The target is an N-acetyltransferase domain-containing protein from Halobacteriovorax, possibly just one domain of it: MIIKSLVLGEVSAENLEHLQELDESYFPFPWSEQLWERARLNKDYFAFFDPQCHGFAIFLLSPLDKLAHLTKIVVNPKFRKKGYGAAILNASHSHFRVLGIERCILEVEVGNRSAIALYERHDYKKIHLKKNFYSNGADAHIMEKHL

The starting design is a 94-residue minibinder: SEEEKREIVRRKFEEVKEEVEKGSKEAFLPAFRLLDLALEFSEEIAFEAFEGVLSFFIEEGSGAYFYFFSQYVNAGRDEDRLFEIYDKVLEEAR

Predicted starting complex, target first:
Amino acid sequence: MIIKSLVLGEVSAENLEHLQELDESYFPFPWSEQLWERARLNKDYFAFFDPQCHGFAIFLLSPLDKLAHLTKIVVNPKFRKKGYGAAILNASHSHFRVLGIERCILEVEVGNRSAIALYERHDYKKIHLKKNFYSNGADAHIMEKHL
Amino acid sequence: SEEEKREIVRRKFEEVKEEVEKGSKEAFLPAFRLLDLALEFSEEIAFEAFEGVLSFFIEEGSGAYFYFFSQYVNAGRDEDRLFEIYDKVLEEAR
């Protein structure tokens, strides 16, 4: 499976519209248009997605801390359990190793068992529990991977 | 009271500053505990603590502030307030 790896500001207008549609349709807390615009101006935001935009992830890099933060990952429900999530994570981790990134970190709702299982299969480990983290009152695990 | 809660958060923030000044490279954990406590009190107190954390890490020359901003965006917190705080702190750091 081929995964595109781009600085978010370098994503074509056509692909950007598809990513925004996935975000609005399937992510619990989609970004506003303003946030998308601001993120595209920041060279530390990276996008990883398949050519047909069945899934994507956005990472924010902190190069001085050698850290990557998975800000969102979305797979169209019609294409779940077909390896898009794993392919996106594998491609992103390979890219970050080349950049000298040493750690990846994320938040996941404690009840999101399938996402937690995906992350654990990719060597993420729970390091902290944040009570009432999400605006809807849900708790989050903080998970970390060493690259 | 609200003022009592804010005083607890202010005291906790001084502890965060002390740990960072000791040279801890694991600056996230004290800040996580501070922001967790503030959020348990209220969203308003959490945004106040968030502004303080952002300002402090920028002054320390740390990129960690991007992470705390990104966390709150992903948690579905008030985006307009987050941008207002972010822009204010960056302008003050100039």

The site spans target strands bearing H69, T71, I105, E107 and K130, a loop carrying F133 to S135, and a helix with Q34, L35 and R38. The binder meets it mainly through helices 2, 4 and 5. All structures here are computed, and the effects on binding are estimates that no experiment has tested. Each mutant is made from the current lead, initially the starting design, and compared with it.

What happens with N to M at position 74 and D to E at position 87? Binder N74, in helix 4, rests against target T71 and hydrogen-bonds to its backbone, while D87, in helix 5, forms a salt bridge with target R38. Predicted affinity is far lower, and the mutant is dropped. Its placement on the target is too uncertain for contacts to explain why.

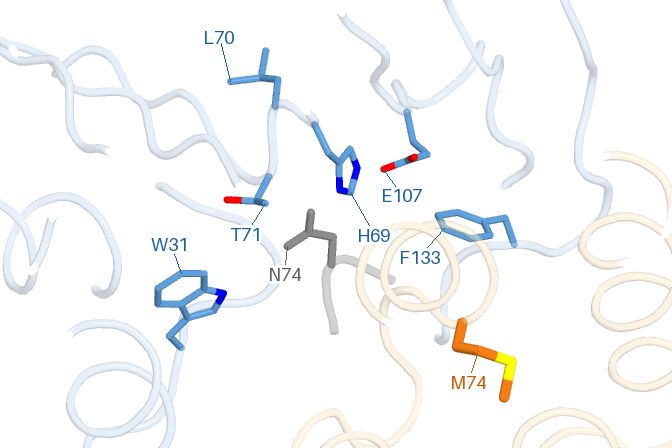
N to M at position 74, overlaid on the earlier pose, with the old side chain gray, the new one orange and target residues, including W31, T71 and E107, blue. In every panel, a dashed line is a polar contact in that particular model; the description keeps to bonds found in a majority of the models.

How does G to L at position 76 fare? This binder loop glycine hydrogen-bonds through its backbone to target S135. The mutant ranks far worse and is set aside. No reliable pose emerges, but the loop may need glycine's small size or backbone flexibility.

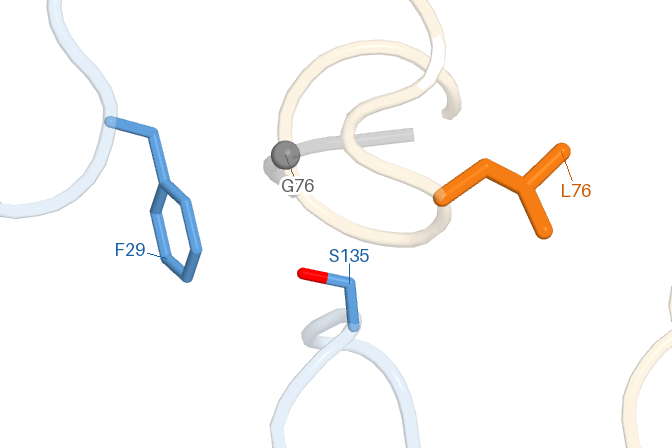
G to L at position 76, overlaid on the earlier pose beside target F29 and S135.

What about L to W at position 39 with F to Q at position 83? Binder L39, in helix 2, grazes target K131 to F133, and F83, in helix 5, lies against target Q34, L35 and R38. Predicted affinity is about the same, so the current lead stays. Binder W39 finds no lasting partner, Q83 keeps only target R38, and binder Y72 now meets target F133. Gains and losses may cancel.

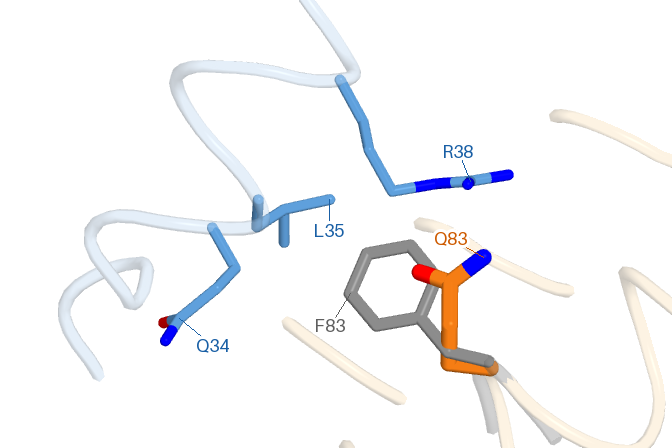
F to Q at position 83, with target Q34, L35 and R38.

What does F to N at position 32 do? This helix 2 phenylalanine only brushes target H128 and K130. The mutation is predicted to boost binding greatly, and the mutant becomes the current lead. Binder N32 hydrogen-bonds to target K130 and packs against target I142, though binder R77 leaves target S135. A small amide probably suits the neighboring lysine better than a bulky, nonpolar ring.

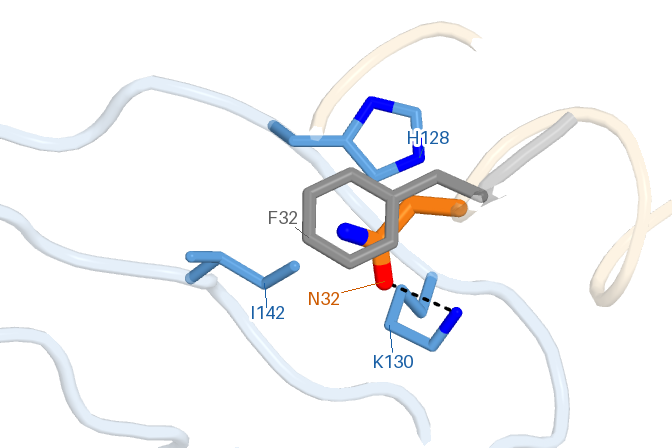
F to N at position 32, with target H128, K130 and I142.

How do F to R at position 28 and Y to F at position 67 combine? Binder F28, in helix 2, touches target L67. Binder Y67, in helix 4, sits against target L67, H69 and I105 and hydrogen-bonds to target E107. The pair is expected to hurt and is not kept. Binder R28 forms a salt bridge with target D65 but approaches target R103, which may repel it. Binder F67, lacking the hydroxyl, retains only target H69.

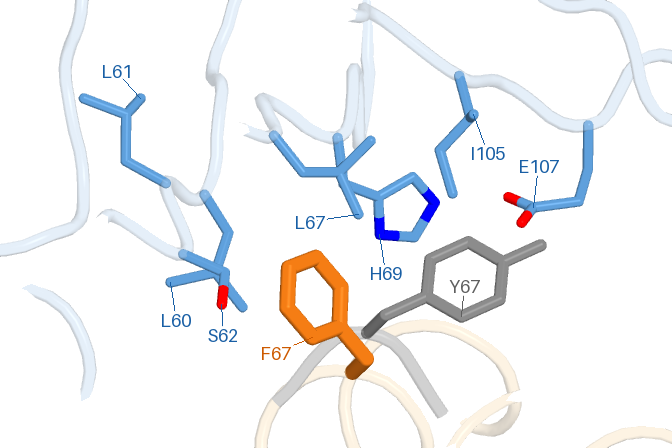
Y to F at position 67, with target residues including L67, H69, I105 and E107.

What follows from N to E at position 32 and N to M at position 74? Binder N32 hydrogen-bonds to target K130, and binder N74 to target W31 and the T71 backbone. The mutant ranks lower, leaving the current lead in place. Binder E32 lies near the similarly charged target E107, and binder M74 holds no stable contact. Repulsion and lost hydrogen bonds could both contribute.

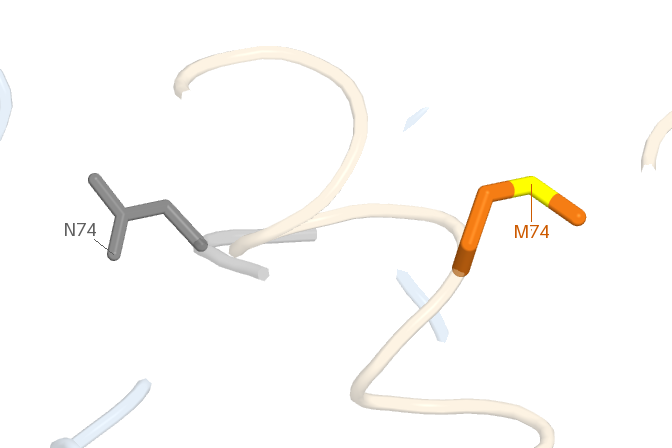
N to M at position 74, with the old binder overlaid on the new pose and no target residue near enough to draw.

And Y to F at position 67 with R to K at position 77? Binder Y67 has its hydrogen bond to target E107, while binder loop residue R77 bonds to the backbone of target N132 and F133. Predicted affinity is higher, and both mutations carry forward. Binder F67 gives up that bond but nestles among target L60, L61, S62, L67 and H69, and binder K77 still bonds to target F133. Broader packing may help, although neither mutation is tested alone. The result also casts suspicion on R28 in the earlier pairing.

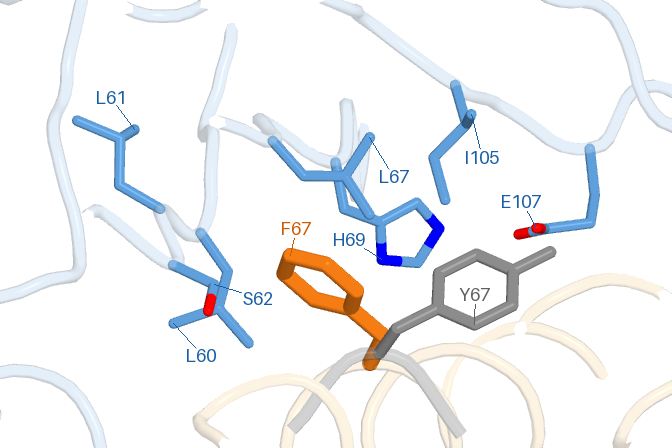
Y to F at position 67, with target residues including L60, L61, S62, L67 and H69.

Where do N to F at position 32 and L to F at position 39 take the design? Binder N32 engages target K130 and I142, whereas binder L39 skims the target loop. The pair is predicted to diminish binding sharply and is discarded. Binder F32 leans on target I105, and binder F39 has no consistent contact. Losing the lysine hydrogen bond is a likely cause, given the single mutation at position 32.

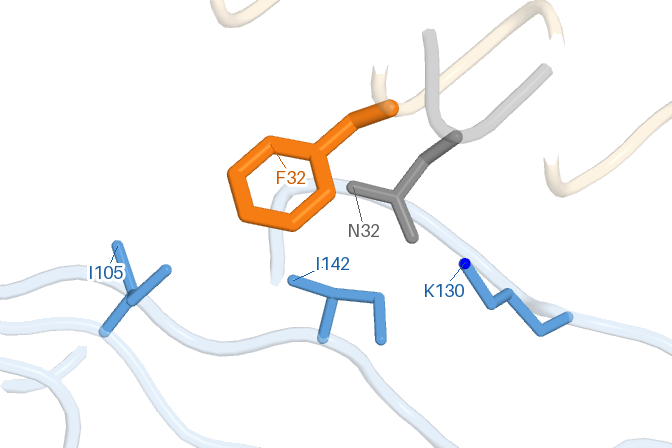
N to F at position 32, with target I105, K130 and I142.

What comes of A to L at position 64 and N to Q at position 74? Binder A64, in helix 4, hydrogen-bonds through its backbone to target D65, and binder N74 contacts target F27, W31 and T71. This mutant ranks better and becomes the current lead. Binder L64 makes only glancing contact, while Q74 packs against target T71 and bonds to the backbone of target E107. Binder S70 also bonds to target H69. Glutamine may offer extra reach while keeping the amide that methionine lacks, but its share of the gain is unknown.

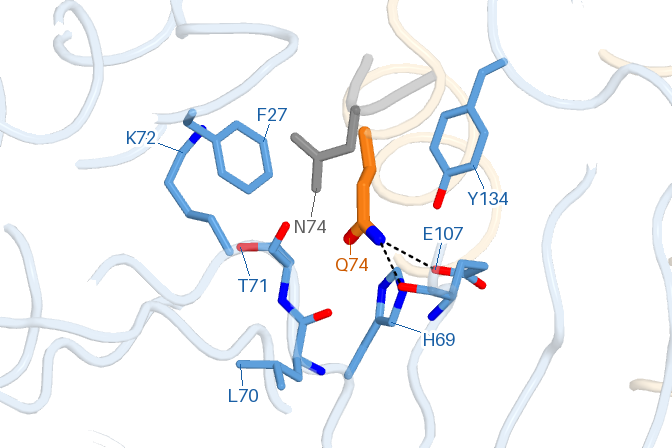
N to Q at position 74, with target residues including F27, T71 and E107.

How about Y to I at position 65 and F to E at position 66? In binder helix 4, Y65 has no regular target partner, and F66 lightly touches target N42 and L60. The ranking is essentially unchanged, and neither mutation is adopted. The replacements are just as peripheral, which may explain the tolerance, although binder S70 loses its bond to target H69.

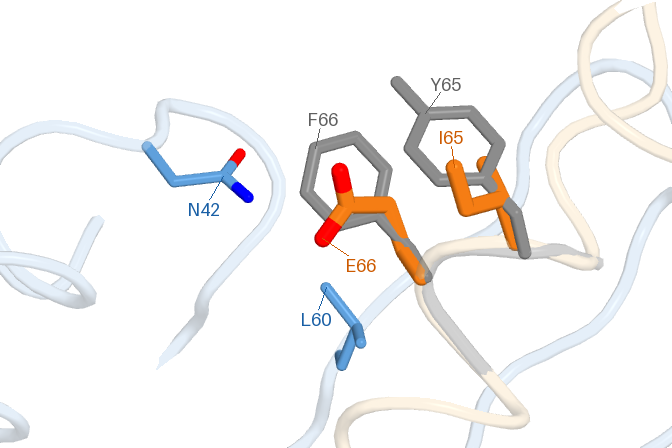
F to E at position 66 and Y to I at position 65, with target N42 and L60.

What is the effect of N to L at position 32 and A to P at position 75? Binder N32 hydrogen-bonds to target K130. Binder A75, ending helix 4, rests on target F133 and bonds backbone to backbone with target S135. Predicted affinity is much lower, so the current lead stands. The binder shifts, and both new residues make only faint contact. Leucine has no polar side chain and proline no backbone NH, so either could be responsible.

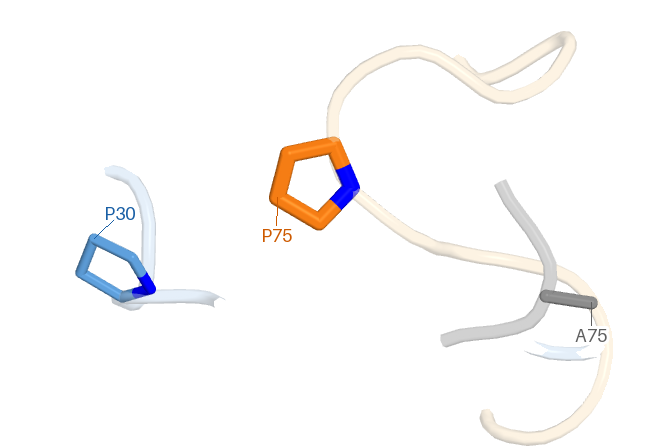
A to P at position 75 near target P30, with the old binder overlaid on the new pose.

What if E to D at position 26 accompanies A to P at position 75? Binder loop residue E26 forms a salt bridge with target R103, and binder A75 meets target F133 and S135. The mutant ranks far lower and is dropped. Binder D26 keeps the bridge and P75 still bonds to target S135, but binder G76 no longer does. Proline may distort the turn, though the contacts explain so large a drop poorly.

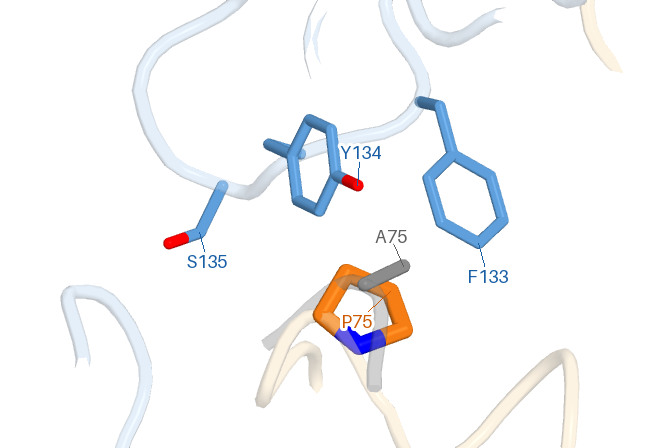
A to P at position 75, with target F133, Y134 and S135.

How does Q to L at position 71 perform with A to P at position 75? Binder Q71, in helix 4, hydrogen-bonds to target E107 and, like binder A75, packs against target F133. The combination is expected to hurt badly and is left behind. Binder L71 loses steady contact, P75 moves against target F29, and binder G76 loses its bond to target S135. Proline is a recurring suspect, though never isolated.

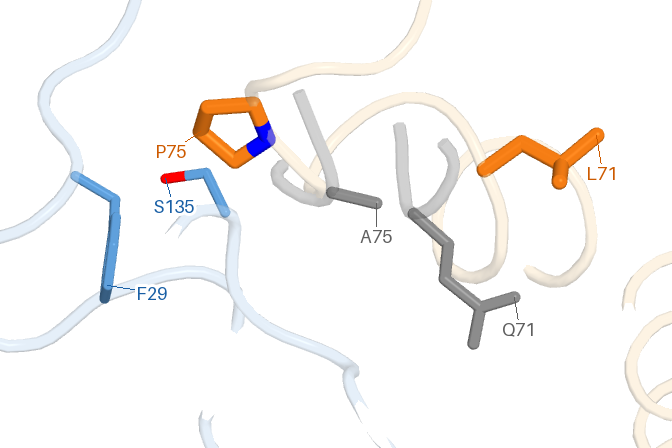
Q to L at position 71 and A to P at position 75, with target F29 and S135 and the old binder overlaid on the new pose.

What results from S to G at position 62 and Q to I at position 71? Binder loop residue S62 hydrogen-bonds to target D65, as binder Q71 does to target E107. The mutant ranks much worse and is not retained. Binder G62 hardly reaches target D65, and binder I71 packs against target E107 and F133 without a hydrogen bond. These target carboxylates probably prefer polar partners.

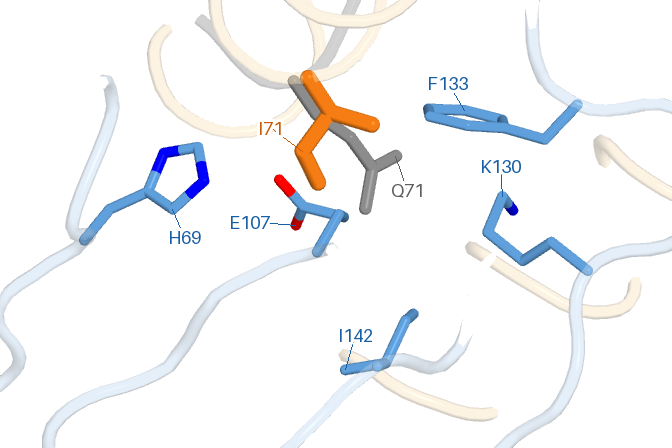
Q to I at position 71, with target residues including E107, K130 and F133.

What do F to L at position 67 and E to S at position 79 bring? Binder F67 covers target L67, H69 and I105. Binder E79, in helix 5, hydrogen-bonds to target S32 and touches target L35. Predicted affinity is far lower, and the current lead holds. The new leucine misses target I105, and the serine has no lasting contact, suggesting that one or both are too short.

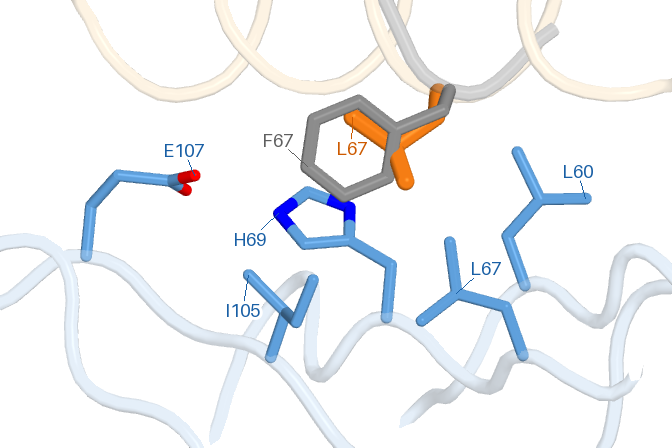
F to L at position 67, with target residues including L67, H69 and I105.

How do F to I at position 28 and F to L at position 66 fare? Binder F28 now lies on target I105 and I142, while binder F66 grazes target N42 and L60. The pair is expected to help, and both mutations are kept. Binder I28 packs against target L67 and I105, while binder L66 remains peripheral. Binder L29 and N32 gain packing on target I127 and K130, respectively. The smaller isoleucine may let helix 2 settle better, but the credit cannot be separated.

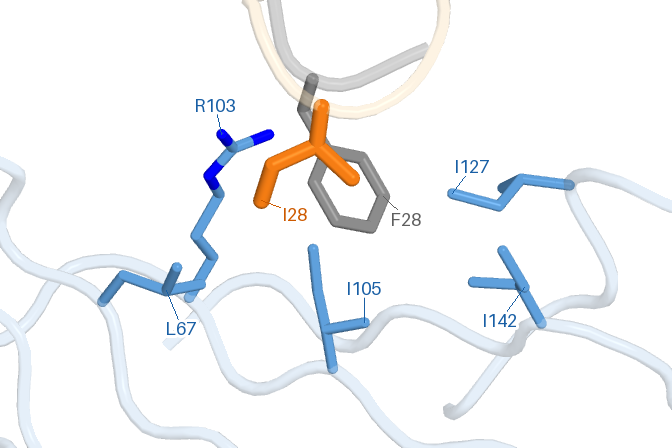
F to I at position 28, with target residues including L67, I105 and I142.

This last mutant is the best overall, with far higher predicted affinity than the starting design: SEEEKREIVRRKFEEVKEEVEKGSKEAILPANRLLDLALEFSEEIAFEAFEGVLSFFIEEGSGLYLFFFSQYVQAGKDEDRLFEIYDKVLEEAR

It carries I28, N32, L64, L66, F67, Q74 and K77.

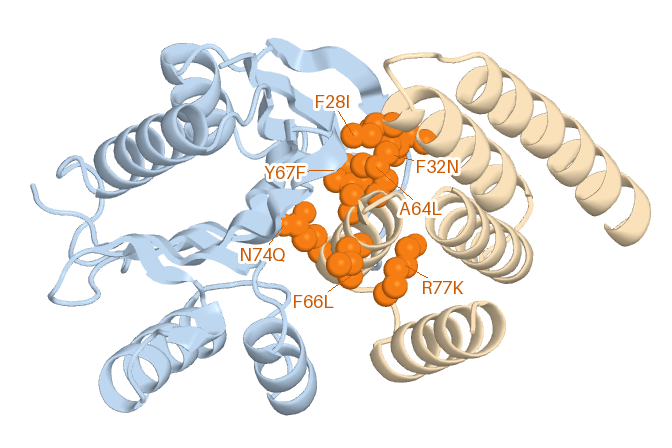
The final complex, with the target pale blue, the binder pale orange and side chains that differ from the start as orange spheres.

The predictions favor a binder that covers target L67, H69 and I105 with hydrophobic side chains, here isoleucine at 28 and an aromatic ring at 67. Around that patch they favor neutral amides: asparagine at 32 for target K130, the only gain traced to a single mutation, and glutamines at 71 and 74 for target E107 and T71. Small residues at 75 and 76 let the binder backbone meet target S135. At the rim, binder E26, D36 and D87 pair with target R103, K130 and R38, respectively, while binder S62 and E79 hydrogen-bond to target D65 and S32. Binder positions 65 and 66 appear tolerant.

The predictions disfavor phenylalanine at binder position 32 and leucine at 76. On the weaker evidence of paired mutations, they also argue against arginine at 28, glutamate or leucine at 32, nonpolar replacements at 71 or 74, proline at 75, and trimming the side chains at 62, 67 or 79 until they no longer reach their partners.